Substitutions in a nanobody designed against a bacterial acylphosphatase

A single histidine marks the target site on this bacterial acylphosphatase. It sits on a glutamate-bearing helix, beside β-strands that mix hydrophobic and charged side chains. The binder is a 123-residue nanobody (VHH), and residues are numbered sequentially along each chain, not by an antibody scheme. All structures and effects on binding are computed, not measured.

Target sequence: MKAFFARVEGRVQGVGFRYSCLQKARALGLVGWVRNTPDGAVEVYAEGPEAALEELARWLHKGPLYAQVLNVEIRPMQPTATHHEFRIAY

Starting nanobody: AVQLQASGGGFVQPGGSLRLSCAASGFTSSIDAMGWFRQAPGKEREFVSAILRSLGISMYADSVKGRFTISRDNSKNTVYLQMNSLRAEDTATYYCAASRGYLRLKPEGYDYWGQGTQVTVSS

Here is the predicted structure of the unmutated complex.
Amino acid sequence: MKAFFARVEGRVQGVGFRYSCLQKARALGLVGWVRNTPDGAVEVYAEGPEAALEELARWLHKGPLYAQVLNVEIRPMQPTATHHEFRIAY
Amino acid sequence: AVQLQASGGGFVQPGGSLRLSCAASGFTSSIDAMGWFRQAPGKEREFVSAILRSLGISMYADSVKGRFTISRDNSKNTVYLQMNSLRAEDTATYYCAASRGYLRLKPEGYDYWGQGTQVTVSS
């Protein structure tokens, strides 16, 4: 089990990014959360197998159809093992 | 301090292959993300590919997906870029970059840079 935190910048709020991220993470069997930030970014925390995390990271670079992703930052994290689902957070 | 040495550039015909290497030396325990940017004359430096060495997570610019593969050898503090199916638009100076802990798609997030290696794709 591994984890990362990601910050996604660009035209990424108001385009269904959080909902698409939830669907993608659930399909990959990942747990954690996604949220909008006050400064217009999307932040993601994910825990799970390395292969699933890599696939989510790859998806975050594109986002949903109308998103325009200009930057992705990914930071390794120690998993907390306290999450049991993937959810939208606030 | 960290020094980055890039190598493996050259001349190749369209459809050909090259393999770039970037070796890190010095205080290498402080870096995790390593990757490649490229710059053609008259253009801005653009992201090509990067890898988080601790997680093995890799990312690619859309223009190179399926053709380029980044890999790591952590025992040698080296990353490689295997470039297949090269096209004229891949012609650029390729710069190796390293960052303390973050994989980023923009050059201003990288702390250390190599001198660059020229890749030229022409018939």

In the starting model, the nanobody's CDR2 spans the target helix and the strand residues Lys2, Phe4, Ile74 and Pro76, while CDR3 runs along the target strand from Asn71 to Arg75. Each mutant is made from the best design so far and compared with it. All substitutions are in the nanobody.

(1) Leu103Phe enlarges a CDR3 residue whose backbone hydrogen-bonds to that of target Ile74. Predicted affinity is lower, and leucine stays. The mutant cannot be placed reliably on the target, so its contacts are unknown; the ring may be hard to accommodate where the two backbones meet.

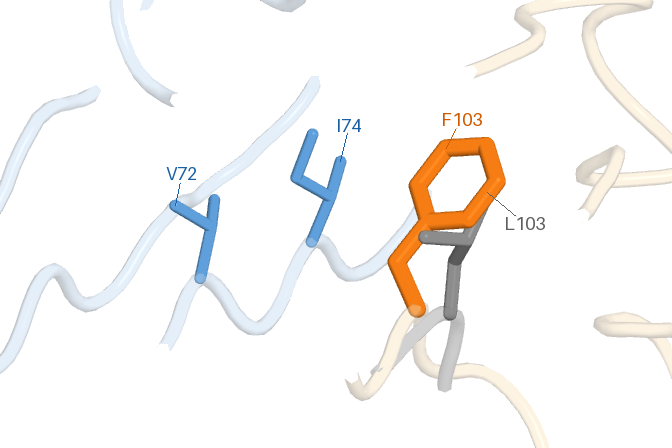
Leu103Phe, with the old side chain in gray, the new one in orange, and target Val72 and Ile74 in blue. The close-ups each come from a single predicted structure, whose polar contacts are dashed; some don't hold up in repeat predictions, and the text doesn't count them.

(2) Tyr102Glu replaces a CDR3 tyrosine that lies against target Glu73 and Arg75 and hydrogen-bonds to the arginine. The substitution is predicted to be beneficial and is carried forward. Glu102 forms a salt bridge with Arg75, which probably outweighs the cost of bringing a negative charge near Glu73. In CDR2, Ile57 also gains contact with target Leu53, and Ser58 a backbone hydrogen bond to target Glu54.

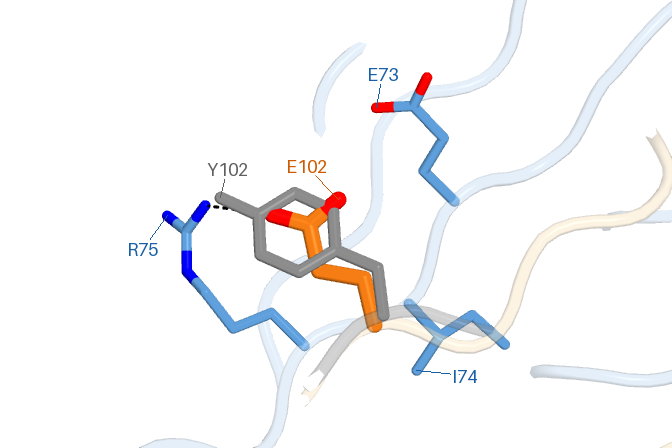
Tyr102Glu beside target Glu73, Ile74 and Arg75.

(3) Ile57Leu moves the branch point of a CDR2 side chain nestled among target Phe4, Leu53, Glu54 and Ala57. The result is a predicted loss, so isoleucine is retained. Leucine no longer reaches Leu53, and the nanobody also loses the Ser58 backbone bond to target Glu54 and the Glu102 salt bridge. This spot between helix and strand appears to select for shape as well as hydrophobicity.

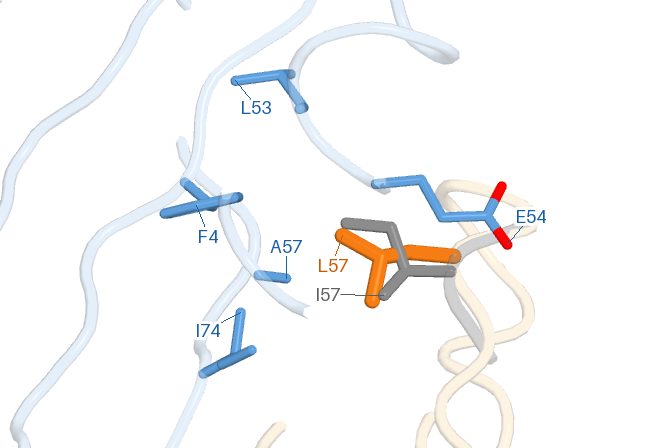
Ile57Leu among target Phe4, Leu53, Glu54, Ala57 and Ile74.

(4) Leu105Val shortens the CDR3 side chain that rests on target His61 and Val72. Predicted affinity is much lower, and the mutant is set aside. No dependable model of the complex emerges. Valine, shorter and branched next to the backbone, may be unable to span the target's helix and strand as leucine does.

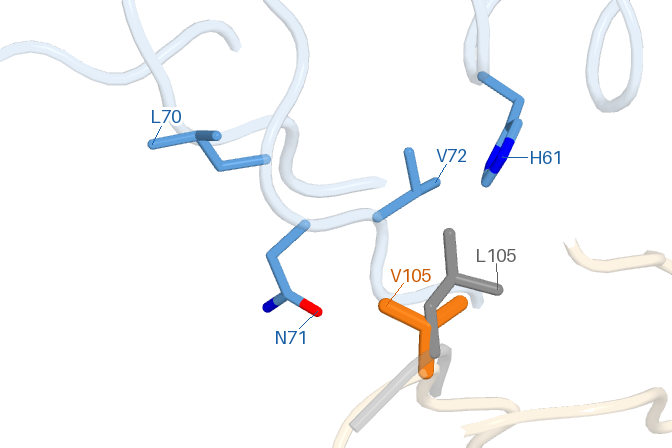
Leu105Val with target His61, Leu70, Asn71 and Val72.

(5) Gly101Arg puts a long, positive side chain on a CDR3 residue that only grazes target Ile74, Arg75 and Pro76. It is predicted to be neutral and is not adopted. Arg101 sits near the like charge of Arg75, while nanobody Leu105 gains a backbone-to-backbone hydrogen bond with target Val72. The two effects may cancel.

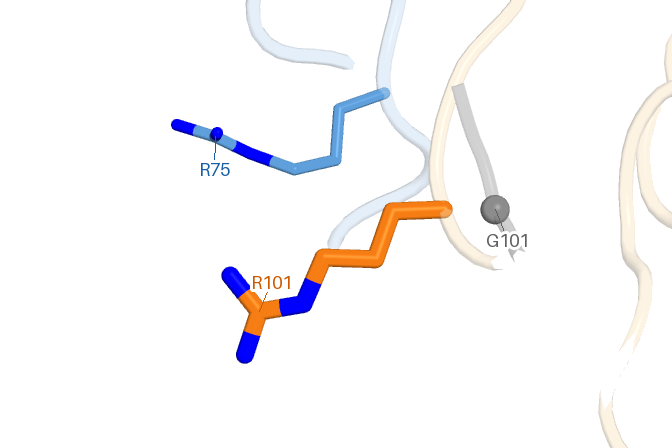
Gly101Arg next to target Arg75.

(6) Leu55Phe introduces a ring at a CDR2 position in contact with target Lys2 and Pro76. A large predicted loss follows, and leucine is kept. The mutant's binding orientation is uncertain, so no specific contact explains the result, although the added bulk may fit poorly.

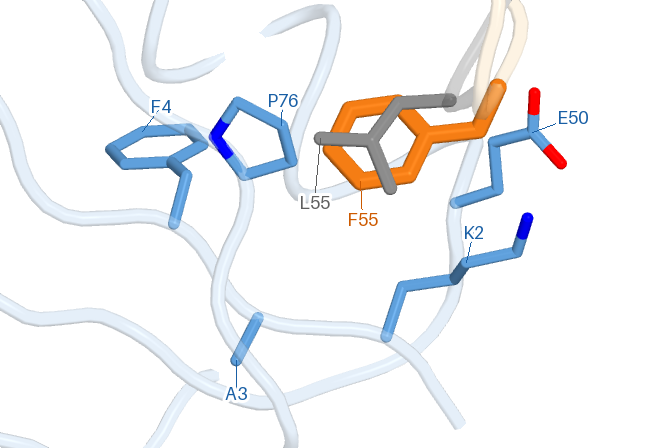
Leu55Phe with target Lys2, Ala3, Phe4, Glu50 and Pro76.

(7) Gly56Ser adds a small polar side chain in CDR2, where glycine makes only marginal contact with target Glu54. Predicted affinity is higher, and this becomes the best design so far. Ser56 lies against target Glu50 and forms a backbone hydrogen bond to it. Its neighbors adjust: Leu55 reaches target Phe4, Ile57 trades target Leu53 for Ile74, and Ser58 loses its backbone bond to Glu54. The new attachment to the helix plausibly accounts for the gain.

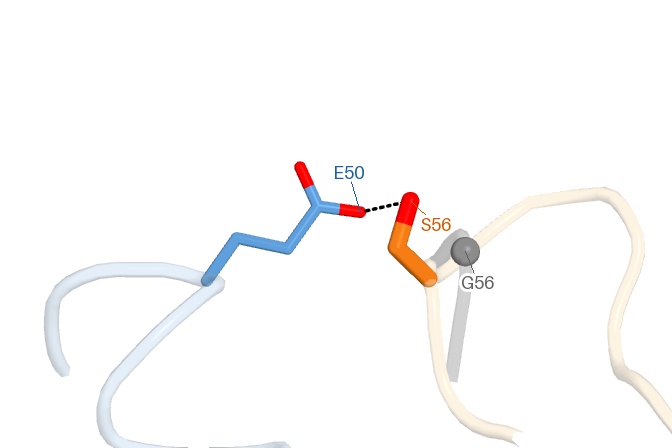
Gly56Ser beside target Glu50.

(8) Gly101Leu/Arg104Thr changes two CDR3 residues: the glycine that skims target Ile74, Arg75 and Pro76, and an arginine lying against target Glu73. Together they give a predicted gain, and both are carried forward. Leu101 only brushes Arg75 and Pro76, whereas Thr104 hydrogen-bonds to target Asn71. Nanobody Lys106 gains a salt bridge with target Glu9, and Leu105 loses contact with target Val72. The new polar contacts offer a likely explanation, but neither substitution is tested alone, so neither can be credited.

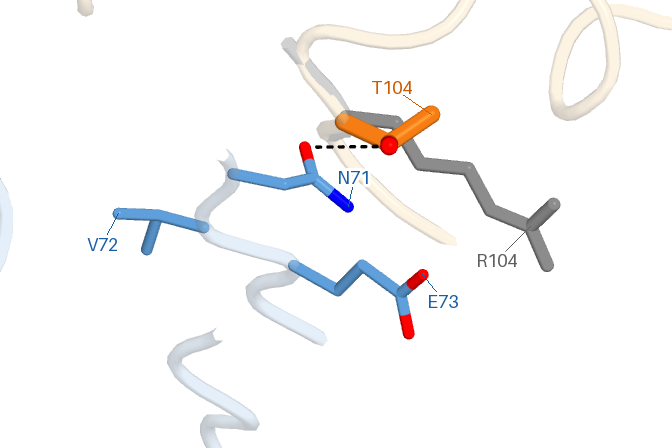
The Arg104Thr substitution with target Asn71, Val72 and Glu73.

(9) Asp32Ser removes a negative charge from a CDR1 position that has no consistent contact with the target. Predicted affinity is higher, and serine joins the best design so far. Ser32 comes only into glancing contact with target Pro76, too little to explain the result. An indirect effect on the neighboring loops is possible.

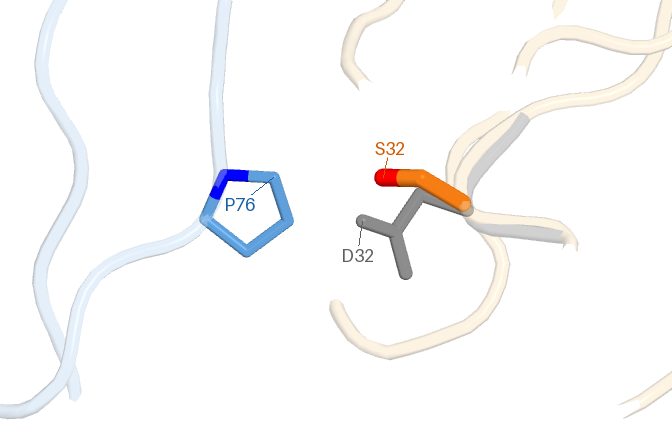
Asp32Ser near target Pro76.

(10) Lys106Phe replaces the CDR3 lysine that pairs with target Glu9 and leans on target Asn71. It is predicted to be strongly deleterious and is dropped. Phenylalanine still touches Asn71 but cannot form the salt bridge, which is probably the main cost. Farther away, nanobody Met59 and Glu102 lose their packing against target Ala57 and Arg75, respectively.

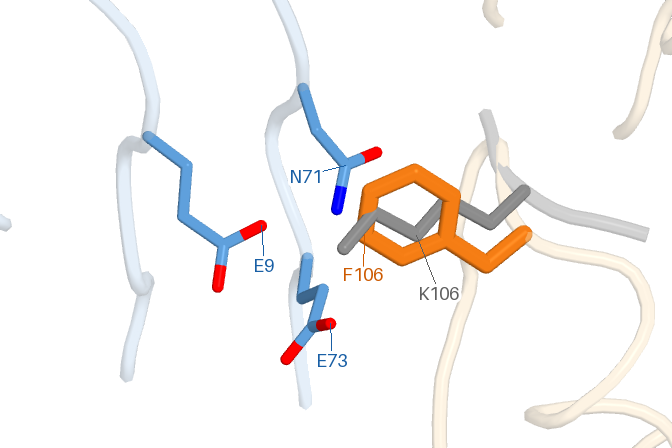
Lys106Phe with target Glu9, Asn71 and Glu73.

(11) Leu103Ser places a small polar side chain on the CDR3 residue that pairs with the backbone of target Ile74. Predicted affinity falls sharply, so leucine remains. The backbone hydrogen bond survives, and the only contact lost is between nanobody Met59 and target Ala57, which hardly explains so large an effect. Since phenylalanine is also disfavored here, a medium-sized aliphatic side chain may help hold the loop in shape.

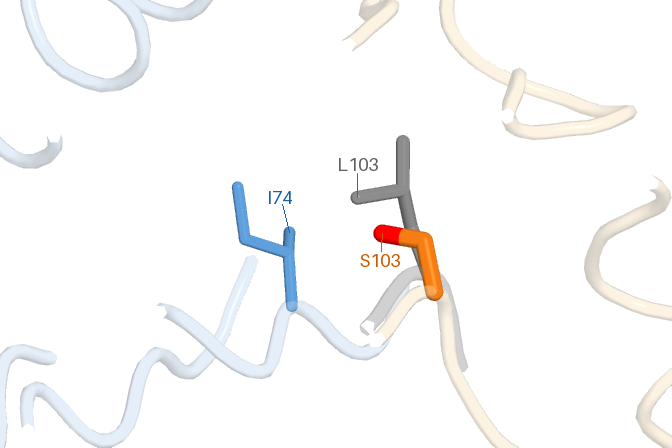
Leu103Ser opposite target Ile74.

(12) Met59Tyr exchanges a flexible CDR2 side chain, which rests on target Ala57 and His61, for an aromatic one. Predicted affinity is lower, and methionine is retained. Tyrosine keeps both contacts, hydrogen-bonds to the Ala57 backbone and extends to target Val72 and Ile74, while nanobody Leu52 also reaches Ile74. These added contacts do not explain the loss; fitting a rigid ring and burying its hydroxyl may cost more than they return.

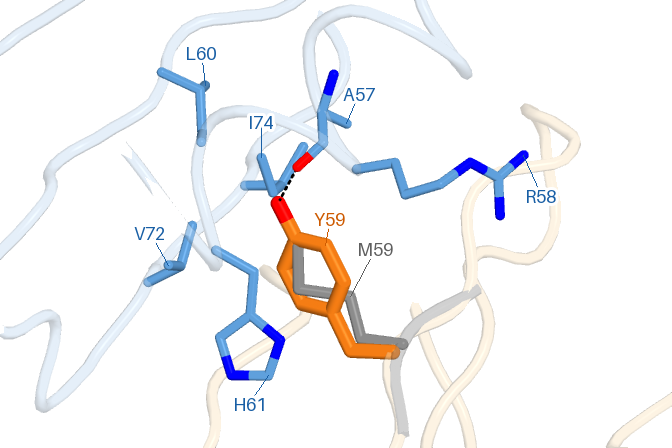
Met59Tyr with target Ala57, Arg58, Leu60, His61, Val72 and Ile74.

(13) Ser56Thr adds a methyl group to the CDR2 serine, which at this stage hydrogen-bonds to target Glu50 through both backbone and side chain. Predicted affinity is essentially unchanged, and serine stays. Threonine preserves both bonds and adds some packing against Glu50, suggesting that the methyl group is tolerated but contributes little.

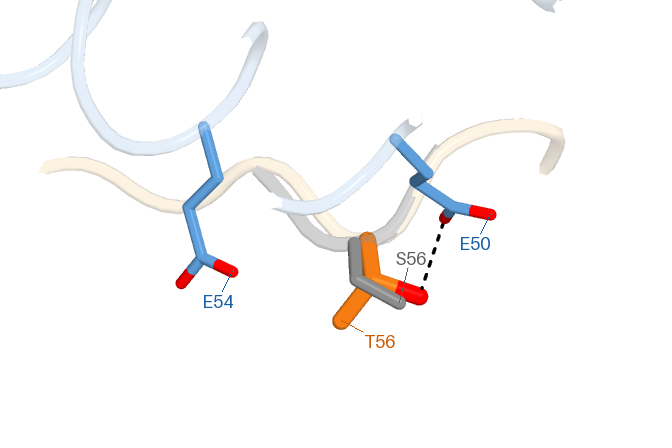
Ser56Thr beside target Glu50 and Glu54.

(14) Ser56Asn puts an amide in place of the same serine's hydroxyl, a partner of target Glu50. The substitution is predicted to be neutral and is not carried forward. Asparagine keeps the backbone bond to Glu50, while its side chain touches and hydrogen-bonds to target Glu54 instead. Serine, threonine and asparagine all share that backbone bond, which may matter more than which glutamate the side chain meets.

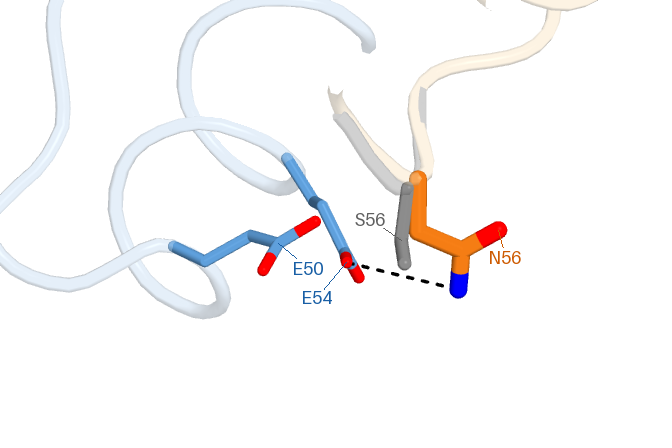
Ser56Asn beside target Glu50 and Glu54.

(15) Leu52Ile/Leu105Pro alters two loops. In CDR2, Leu52 contacts target Pro76; in CDR3, Leu105 lies against target His61 and Asn71 and makes a backbone hydrogen bond to the latter. The predicted loss is large, and neither substitution is kept. Ile52 touches Pro76 and target Ile74, while Pro105 still touches Asn71 but loses His61 and the backbone bond. Nanobody Thr104 and Lys106 give up Asn71 and engage target Glu73, Ser32 settles against Pro76, and Met59 leaves target Ala57. Proline is the likelier cause, given its lack of a backbone NH and the predicted loss with Leu105Val, but this mutant does not separate the two substitutions.

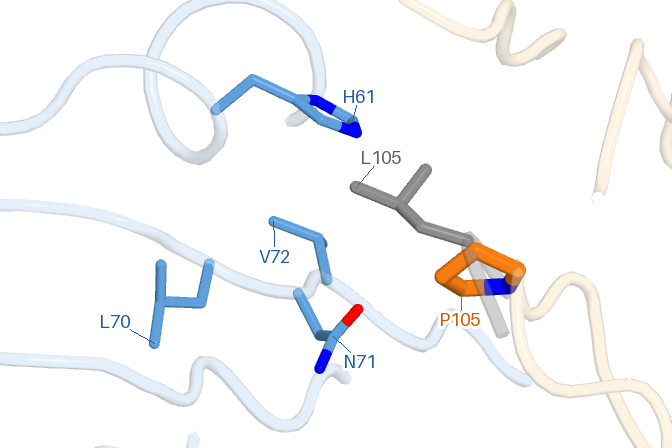
The Leu105Pro substitution with target His61, Leu70, Asn71 and Val72.

(16) Leu55Phe is repeated in the present background, where the CDR2 leucine touches target Glu50 as well as Lys2 and Pro76. It is predicted to be deleterious, though less severely than in mutant 6, and leucine is retained. The ring keeps these contacts and adds target Phe4, so lost contacts are not the explanation. The two results suggest that leucine's size and shape suit this position better.

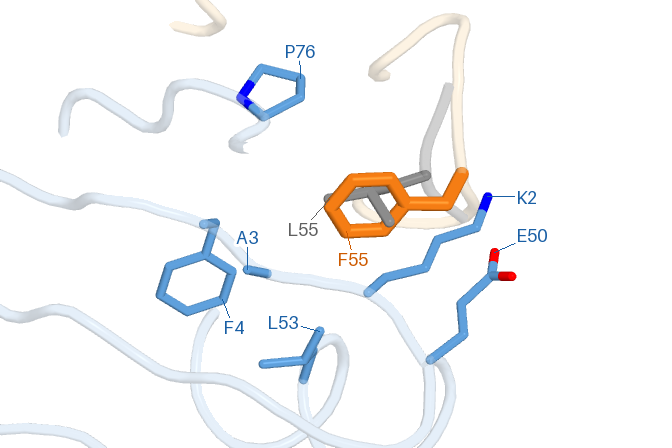
Leu55Phe among target Lys2, Ala3, Phe4, Glu50, Leu53 and Pro76.

The best design overall is mutant 9, which carries Asp32Ser/Gly56Ser/Gly101Leu/Tyr102Glu/Arg104Thr. Its predicted affinity is much higher than that of the starting nanobody, and its interface is modelled with confidence.

Final nanobody: AVQLQASGGGFVQPGGSLRLSCAASGFTSSISAMGWFRQAPGKEREFVSAILRSLSISMYADSVKGRFTISRDNSKNTVYLQMNSLRAEDTATYYCAASRLELTLKPEGYDYWGQGTQVTVSS

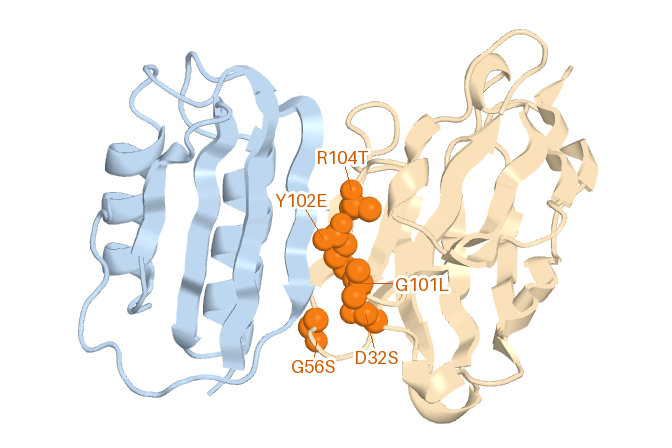
The final complex, with the target in pale blue, the nanobody in pale orange, and side chains that differ from the start as orange spheres.

Against this target, the predictions favor a CDR3 that pairs with the strand through a backbone hydrogen bond from Leu103 to target Ile74, with a complementary charge on either side: Glu102 for target Arg75 and Lys106 for target Glu9. Leucine is preferred at nanobody position 103 and at 105, where it reaches target His61. Thr104, which hydrogen-bonds to target Asn71, is favored as a pair with Leu101, and serine is preferred to aspartate at CDR1 position 32.

In CDR2, the predictions favor nonaromatic hydrophobic side chains: Leu55 against target Lys2 and Pro76, Ile57 between target Phe4 and the helix, and Met59 against target Ala57 and His61. Nanobody position 56 suits a small polar residue bonded to target Glu50, with serine, threonine and asparagine about equal. The changes to avoid, on these predictions, are aromatic rings at nanobody positions 55, 59, 103 and 106, shorter side chains at 103 and 105, and altered branching at 57. At this site, fit and charge pairing appear to count for more than added contact.